# A nanobody on the helical face of a TerB family protein

The target is a tellurite resistance TerB family protein from Bacteroidota; the sequence shown may be one domain of it.

Target sequence: MGIFDKFFKNASSESKFVYTPKSEQEAWVAILYACAGAEGNVSDVEIEKISSVVVLKTLFNPYKTQLVPTLFKPVIDAFKQVGSKALIDSSAPLIADENKATLFCLVFDLLLADGTLGEGEKEIAEYLIEKLNLDSGIAEKIIEVLLIKNKYAVVIRG

The binder is a nanobody of 120 residues.

Starting binder sequence: QVQLQESGGGSVQAGGSLRLSCVASGSGFRIIITDWYRQAPGKQRELVAGILRSGITYYGDFVKGRFTISRDNAKNTVYLQMDSLKPEDTAVYYCAAIVITPDRDVEFYWGHGTQVTVSS

Structure prediction before any mutation:
């Protein structure tokens, strides 16, 4: 935020879209999708992996009677309007403390899934660690283990 | 547009078997998940089984190994093999698909349903 924003607030900020997840489950999908989309498009492989989280984890059992579109569609619509960081900002507060490390692990594994870790993906992973207030020691262990797991399958850029 | 058509429903005695089919038609879509749901009168729809494009399968707790979901990609068909049927399995069974459209939206489609009746 620049020094002049407090003086010129009315000039450009009146039409902002506000996204608020309706549940922790939606917030998980929002964060996974936001991180996958950090460098623009979310790939079909990334969408499929996010879908597998929803169908396999018991956290999402309440949504299996209400269908997965109730989680994905509002997230995708919001992403198109506000982008990755705003989705993380609105969603991170809904993530239970005991789930933060698990979610970061899933996010980082997802970022490695297409075989390339780019600068935008590194930046969004760091942003997520900050917004979750995740312990840096735990975050570093997760990164180390997942890079070990994915040796010879991932190209690191930049 | 995706259209889903179920078939294979009918009446059987307890202990019997049925095989449901769900045929997907249309173009320009990629199916990510195909699910079977069921709904008995006066109850909410509940998940029976599902299969991801990757081949991962999952089942509702009540299935307990009695049902098997499978897919034939060449025919765009997903099957639900239902063995050891119980009267409690009596319901309308619905196929549902979660798809990615060409413009990267996630959409959900239901079939019309097929009745399964299990008599004791």
């Amino acid at each position: 935020m620049g020094i002049f924003d407090k003086f010129f607030k009315n000039a450009s900020s009146e039409s902002k879209f506000v996204y608020t997840p309706k549940s922790e489950q939606e917030a998980w999908v929002a964060i996974l999708y936001a991180c996958a989309g950090a460098e623009g498009n979310v790939s079909d492989v990334e969408i499929e992996k996010i879908s597998s989280v929803v169908v396999l984890k018991t956290l999402f059992n309440p949504y299996k009677t209400q269908l997965v579109p109730t989680l994905f569609k509002p997230v995708i619509d919001a992403f198109k309007q506000v982008g990755s960081k705003a989705l993380i900002d609105s969603s991170a507060p809904l993530i239970a403390d005991e789930n933060k490390a698990t979610l970061f692990c899933l996010v980082f594994d997802l970022l490695l899934a297409d075989g390339t870790l780019g600068e935008g993906e590194k930046e969004i992973a760091e942003y997520l660690i900050e917004k979750l207030n995740l312990d840096s020691g735990i975050a570093e262990k997760i990164i180390e283990v997942l890079l070990i797991k994915n040796k010879y399958a991932v190209v690191i850029r930049g | 547009q995706v259209q889903l058509q179920e078939s294979g429903g009918g009446s059987v005695q307890a202990g019997g078997s049925l095989r449901l089919s769900c045929v997907a038609s249309g173009s320009g879509f990629r199916i990510i998940i195909t699910d079977w749901y069921r709904q008995a009168p006066g109850k909410q729809r509940e998940l029976v089984a599902g299969i991801l494009r990757s081949g991962i399968t999952y089942y509702g707790d009540f299935v307990k190994g009695r049902f098997t979901i499978s897919r034939d990609n060449a025919k765009n068909t997903v099957y639900l093999q239902m063995d050891s049927l119980k009267p409690e399995d009596t319901a309308v069974y619905y196929c549902a698909a979660i798809v990615i459209t060409p413009d990267r939206d996630v959409e959900f489609y239901w079939g019309h349903g097929t009745q399964v009746t299990v008599s004791s």

Residues are numbered sequentially along each chain, not by an antibody scheme. Every structure and every binding outcome described here was computed: the labels rest on interface scores taken from predicted structures, and nothing was measured.

## The site

The nanobody was modelled against a largely helical surface of the target. One part of it runs from D44 to L56 and mixes acidic residues (D44, E48), small serines (S51, S52) and nonpolar side chains (I47, V55, L56). The other is lined by V68, P69 and I76, with the basic residues K64 and K80 nearby.

In the starting model, binder CDR1 and CDR2 covered the first part. R30 paired with D44, R53 paired with E48, and L52, I56 and Y58 met the nonpolar residues. CDR3 reached both parts: I100 lay against D44 and I47, I98 against V68 and P69, and D105 formed a salt bridge with K80.

## CDR2 and CDR3 against the helices

The first variant carried L52W. Leucine 52, in CDR2, rested against target S52 and V55. Predicted affinity was lower with tryptophan, and the parent sequence stayed as it was. The model could not place W52 with confidence; its much larger ring system was probably too bulky for this spot.

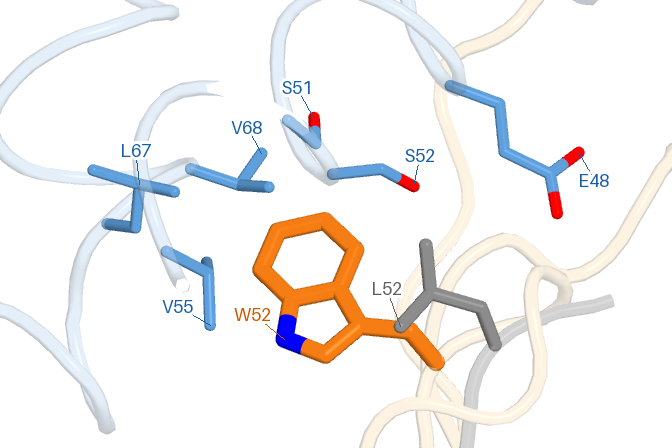
L52W in close-up, with the old side chain in gray, the new one in orange and target residues, including S52 and V55, in blue. These views use one predicted model apiece and draw its polar contacts as dashes; the description keeps to bonds found in a majority of the models.

Next came I98M, in CDR3, where the isoleucine touched target V68 and P69. This variant outperformed its parent in silico by a wide margin, so M98 was carried forward. The methionine kept P69 and met F72 in place of V68. Its longer, flexible, nonpolar side chain likely suited this greasy patch.

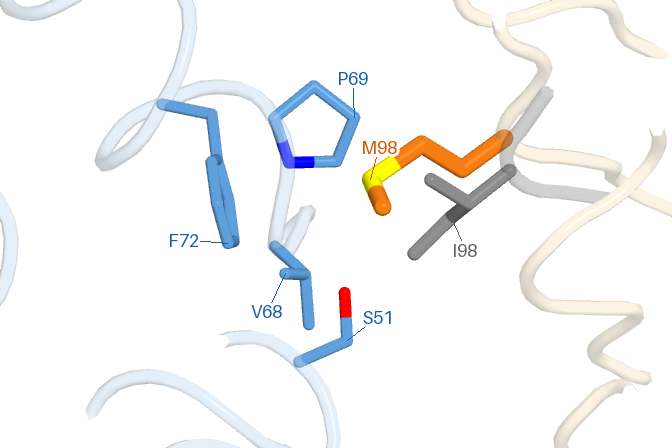
I98M in close-up, with target V68, P69 and F72.

The change D105I then replaced a CDR3 aspartate that formed a salt bridge with target K80. Computed binding went down, and D105 was retained. I105 made only slight contact with K80, while binder I32 and L52 picked up I47 and S51. Those gains did not offset the change, perhaps because a nonpolar side chain cannot answer a lysine's charge.

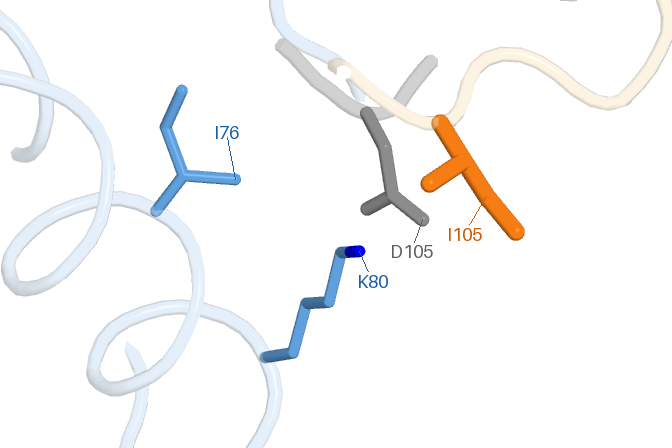
D105I in close-up, with target I76 and K80.

Position 52 was changed again, this time by L52F, with leucine still touching S52 and V55. The variant scored far below the parent sequence, which did not change. F52 in fact touched S51, S52 and V55, but R30 lost its packing against D44 and M98 lost F72. The bulk of the aromatic ring may have disturbed its surroundings.

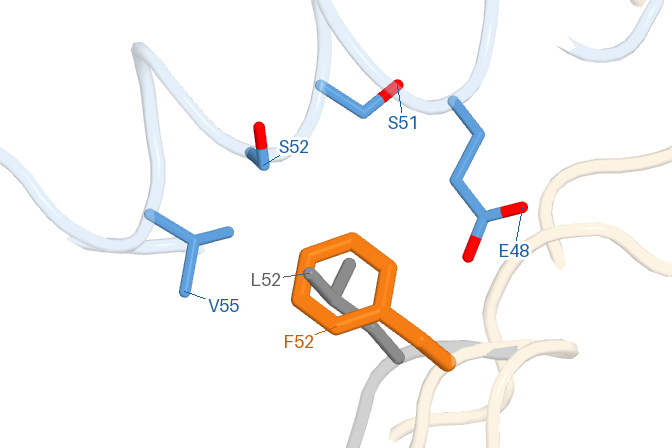
L52F in close-up, with target E48, S51, S52 and V55.

## The charged rim and its neighbours

One variant joined R30L in CDR1 to Y58V in CDR2. R30 packed on target D44 and formed a salt bridge with it; Y58 packed on V55. Predicted binding was essentially unchanged, and neither change was kept. L30 and V58 still touched D44 and V55. Binder R104 now paired with D44, which may have made up for the charge lost at position 30.

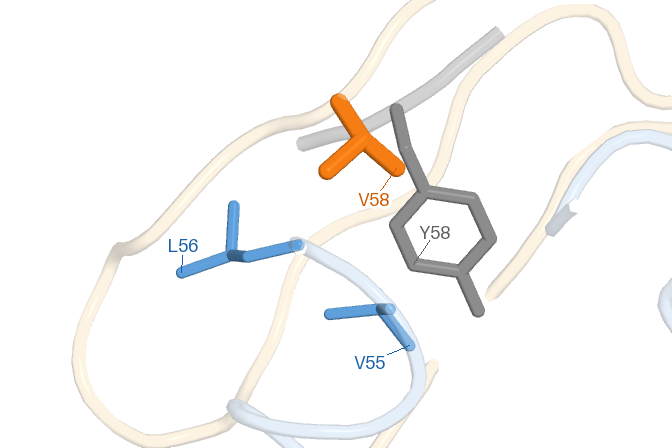
Y58V, one of the two changes in this variant, with target V55 and L56.

With D105R, the aspartate facing K80 gave way to a residue of opposite charge. Predicted affinity was much lower, and D105 stayed. R105 sat close to K80, so repulsion between like charges is the likely reason.

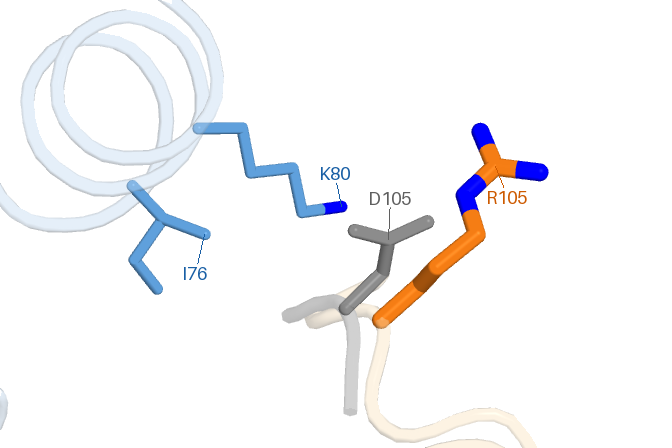
D105R in close-up, with target I76 and K80.

A double variant combined I56P in CDR2 with R104G in CDR3. I56 packed on target L56, whereas R104 made only marginal contact with N41 and V42. Predicted binding was improved, and P56 and G104 both entered the parent sequence. P56 had no steady contact and G104 only grazed I76, though Y58 now reached L56. The contacts do not clearly explain the gain, and the two changes were never separated.

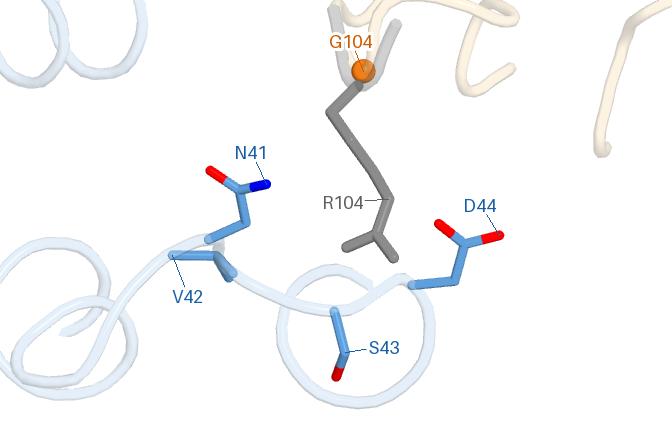
R104G, one of the two changes in this variant, with target N41, V42, S43 and D44.

Another pair, L52H and R53Y, altered neighbouring CDR2 residues. L52 packed on S51, S52 and V55; R53 formed a salt bridge with E48 and a hydrogen bond to it through its own backbone. The pair underperformed its parent in silico and was not kept. H52 formed hydrogen bonds to S51 and to the backbone of E48 but lost V55. Y53 kept contact with E48 without the salt bridge, and binder S54 lost its hydrogen bonds to E48. Less nonpolar contact and a lost charge pair could each have contributed.

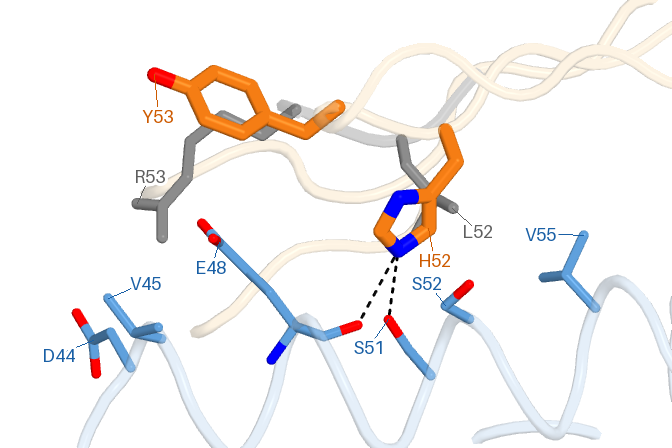
L52H and R53Y in close-up, with target residues including E48, S51, S52 and V55.

## CDR3 along the second helical patch

F108L changed a CDR3 phenylalanine that packed on target P69. The variant scored level with the parent sequence, which kept F108. L108 hardly reached P69, so that contact probably counted for little in the prediction.

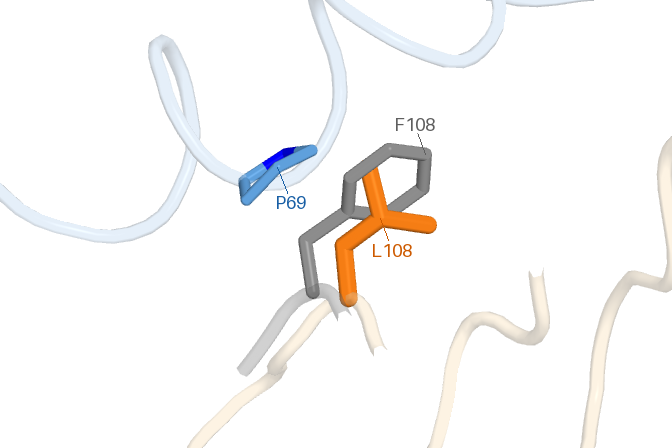
F108L in close-up, with target P69.

L52N put a polar side chain where leucine had packed on S51, S52 and V55. Computed binding went down sharply, and L52 remained. N52 formed a hydrogen bond to S51, and R30 gained a salt bridge with E48, but the nonpolar contact with V55 was gone. That loss is a plausible reason.

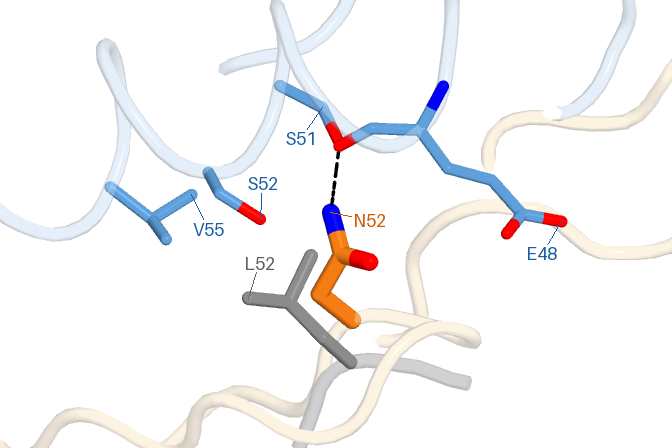
L52N in close-up, with target E48, S51, S52 and V55.

L52M was then paired with D105P. L52 had the same three contacts, while D105 now formed a salt bridge with target K73, with the like charge of D77 close by. Predicted affinity was much lower, and neither change was carried forward. M52 kept S51 and S52 but not V55; P105 held no steady contact, and Y58 lost L56. The loss of the aspartate's charge is one likely factor, but this variant alone cannot apportion the effect.

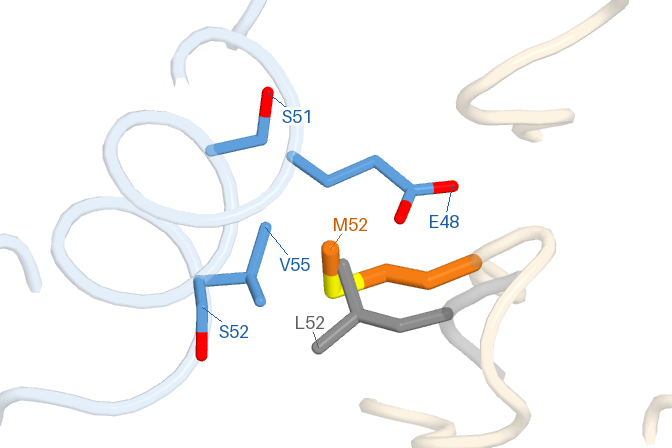
L52M, one of the two changes in this variant, with target E48, S51, S52 and V55.

I100D placed an acid in CDR3 where isoleucine had packed on D44 and I47. It scored far below the parent sequence, and I100 stayed. D100 still touched D44 but no longer I47. An acid beside an acid, in place of a nonpolar side chain, probably accounts for much of the drop.

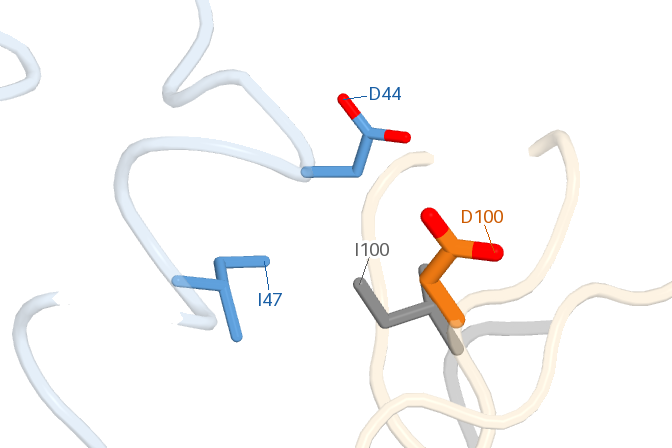
I100D in close-up, with target D44 and I47.

D105P was also made by itself, removing the aspartate that paired with K73 near D77. Predicted binding was strongly reduced, and D105 was kept. P105 had no steady contact, and R53 lost its backbone hydrogen bond to E48. Proline carries no charge to offer the lysines, which is the simplest explanation.

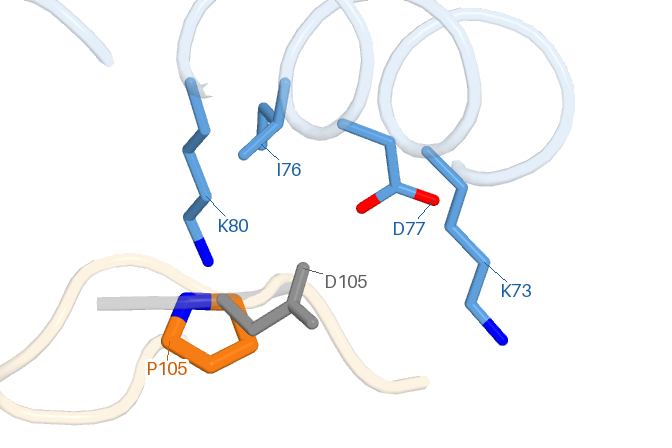
D105P in close-up, with target K73, I76, D77 and K80.

## The E48 corner and the edges of CDR3

R53K swapped one basic residue for another at the position that paired with E48. Predicted affinity was about the same, and R53 was retained. K53 kept the backbone hydrogen bond to E48, though the salt bridge was no longer seen. Keeping the positive charge near E48 may have been enough.

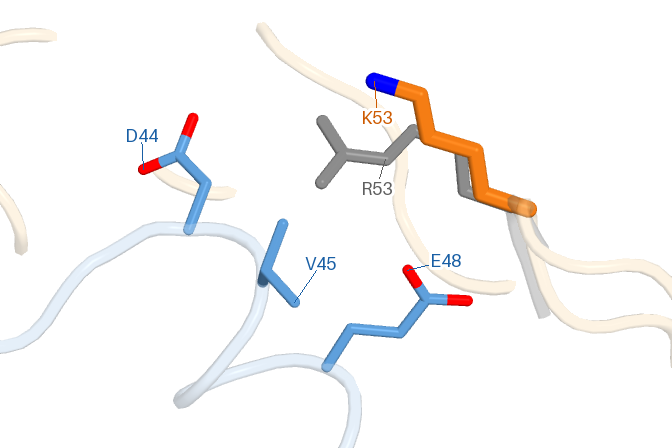
R53K in close-up, with target D44, V45 and E48.

L52V and S54P were tried together in CDR2. L52 packed on S51, S52 and V55, while S54 formed hydrogen bonds to E48, one of them through its backbone. This variant underperformed its parent in silico, and neither change was kept. V52 kept S51 and V55 but lost S52; P54 touched E48 without a hydrogen bond. Valine's smaller size and the lost hydrogen bonding are both possible causes, and they cannot be told apart here.

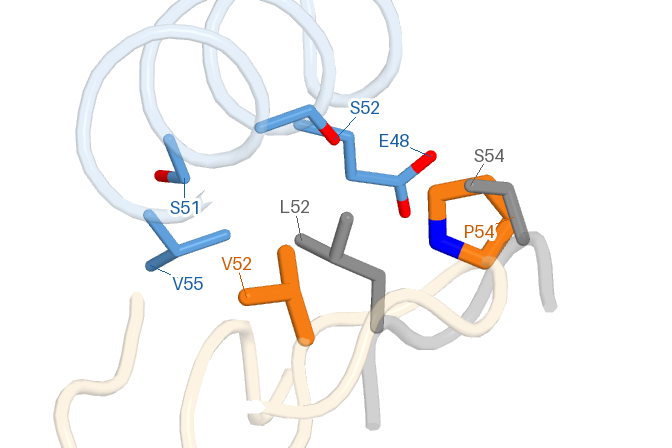
L52V and S54P in close-up, with target E48, S51, S52 and V55.

F108Q returned to the phenylalanine that packed on P69. Predicted binding was improved, and Q108 joined the parent sequence. Q108 rested on V68, and the side chain of framework Y37 formed a hydrogen bond to the backbone of K64, while R53 lost its backbone hydrogen bond to E48. A polar side chain may suit this edge better than a large aromatic one.

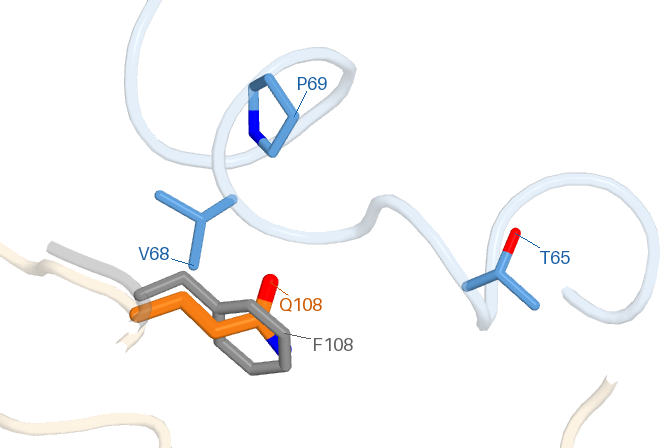
F108Q in close-up, with target T65, V68 and P69.

G104N added a side chain where glycine had only brushed Y33 and I47. Computed binding was level with the parent sequence, and G104 stayed. The side chain of N104 formed a hydrogen bond to the backbone of V42, but this extra contact brought no predicted benefit.

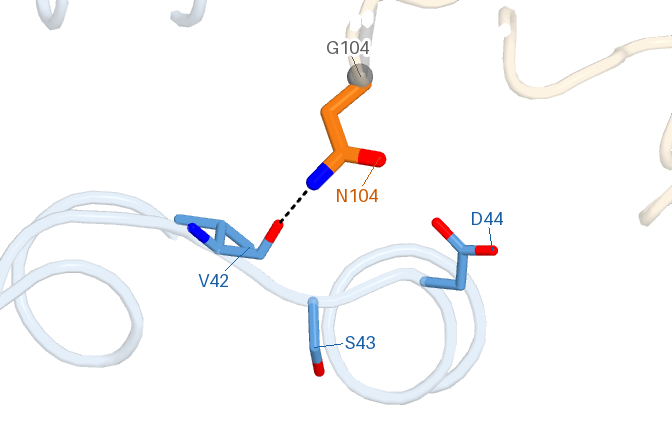
G104N in close-up, with target V42, S43 and D44.

M98W replaced the methionine that packed on V68 and F72. Predicted affinity was much lower, and M98 was kept. W98 held V68 but lost F72, and L52 lost V55. The bulky, rigid ring system was probably a poor fit.

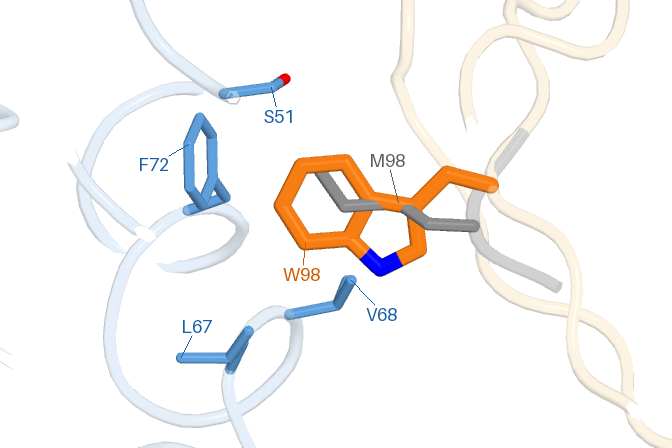
M98W in close-up, with target S51, L67, V68 and F72.

## The resulting complex

The best-scoring sequence overall combined I56P, I98M, R104G and F108Q, and it scored far above the starting design.

Final binder sequence: QVQLQESGGGSVQAGGSLRLSCVASGSGFRIIITDWYRQAPGKQRELVAGILRSGPTYYGDFVKGRFTISRDNAKNTVYLQMDSLKPEDTAVYYCAAMVITPDGDVEQYWGHGTQVTVSS

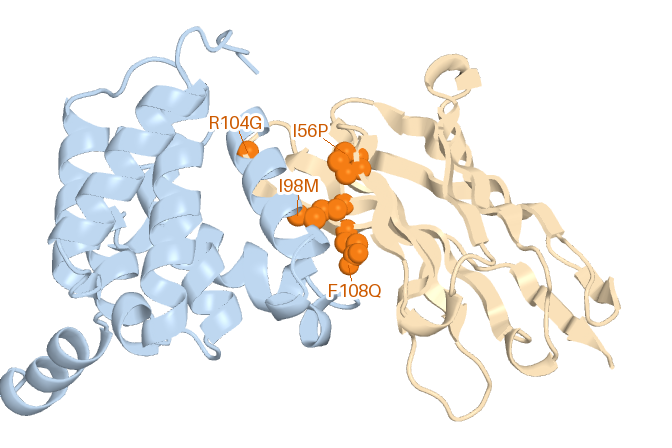
The whole final complex, with the target in pale blue, the binder in pale orange and the changed side chains as orange spheres.

## What this target wants from a binder

The predictions favored a nonpolar core framed by matched charges. At position 52, leucine was never bettered. The aromatic replacements and asparagine did worse on their own, while histidine, methionine and valine did worse only alongside other changes, so the case against those three is less certain. Position 98 favored methionine, with its flexible nonpolar chain, over both isoleucine and tryptophan. Position 100 called for a nonpolar side chain beside I47, and an acid next to D44 was best avoided.

Position 105 favored an acid facing K73 and K80: isoleucine, proline and especially arginine were all predicted to be worse. Near E48, either arginine or lysine served at position 53; tyrosine was seen only with L52H, so its own effect is unknown. Changing R30 and Y58 together made little predicted difference.

At the edges, contact mattered less. Glutamine was favored at 108, where leucine and phenylalanine scored alike. Glycine and asparagine were equivalent at 104, and the benefit of P56 with G104 belongs to the pair until each is tested alone.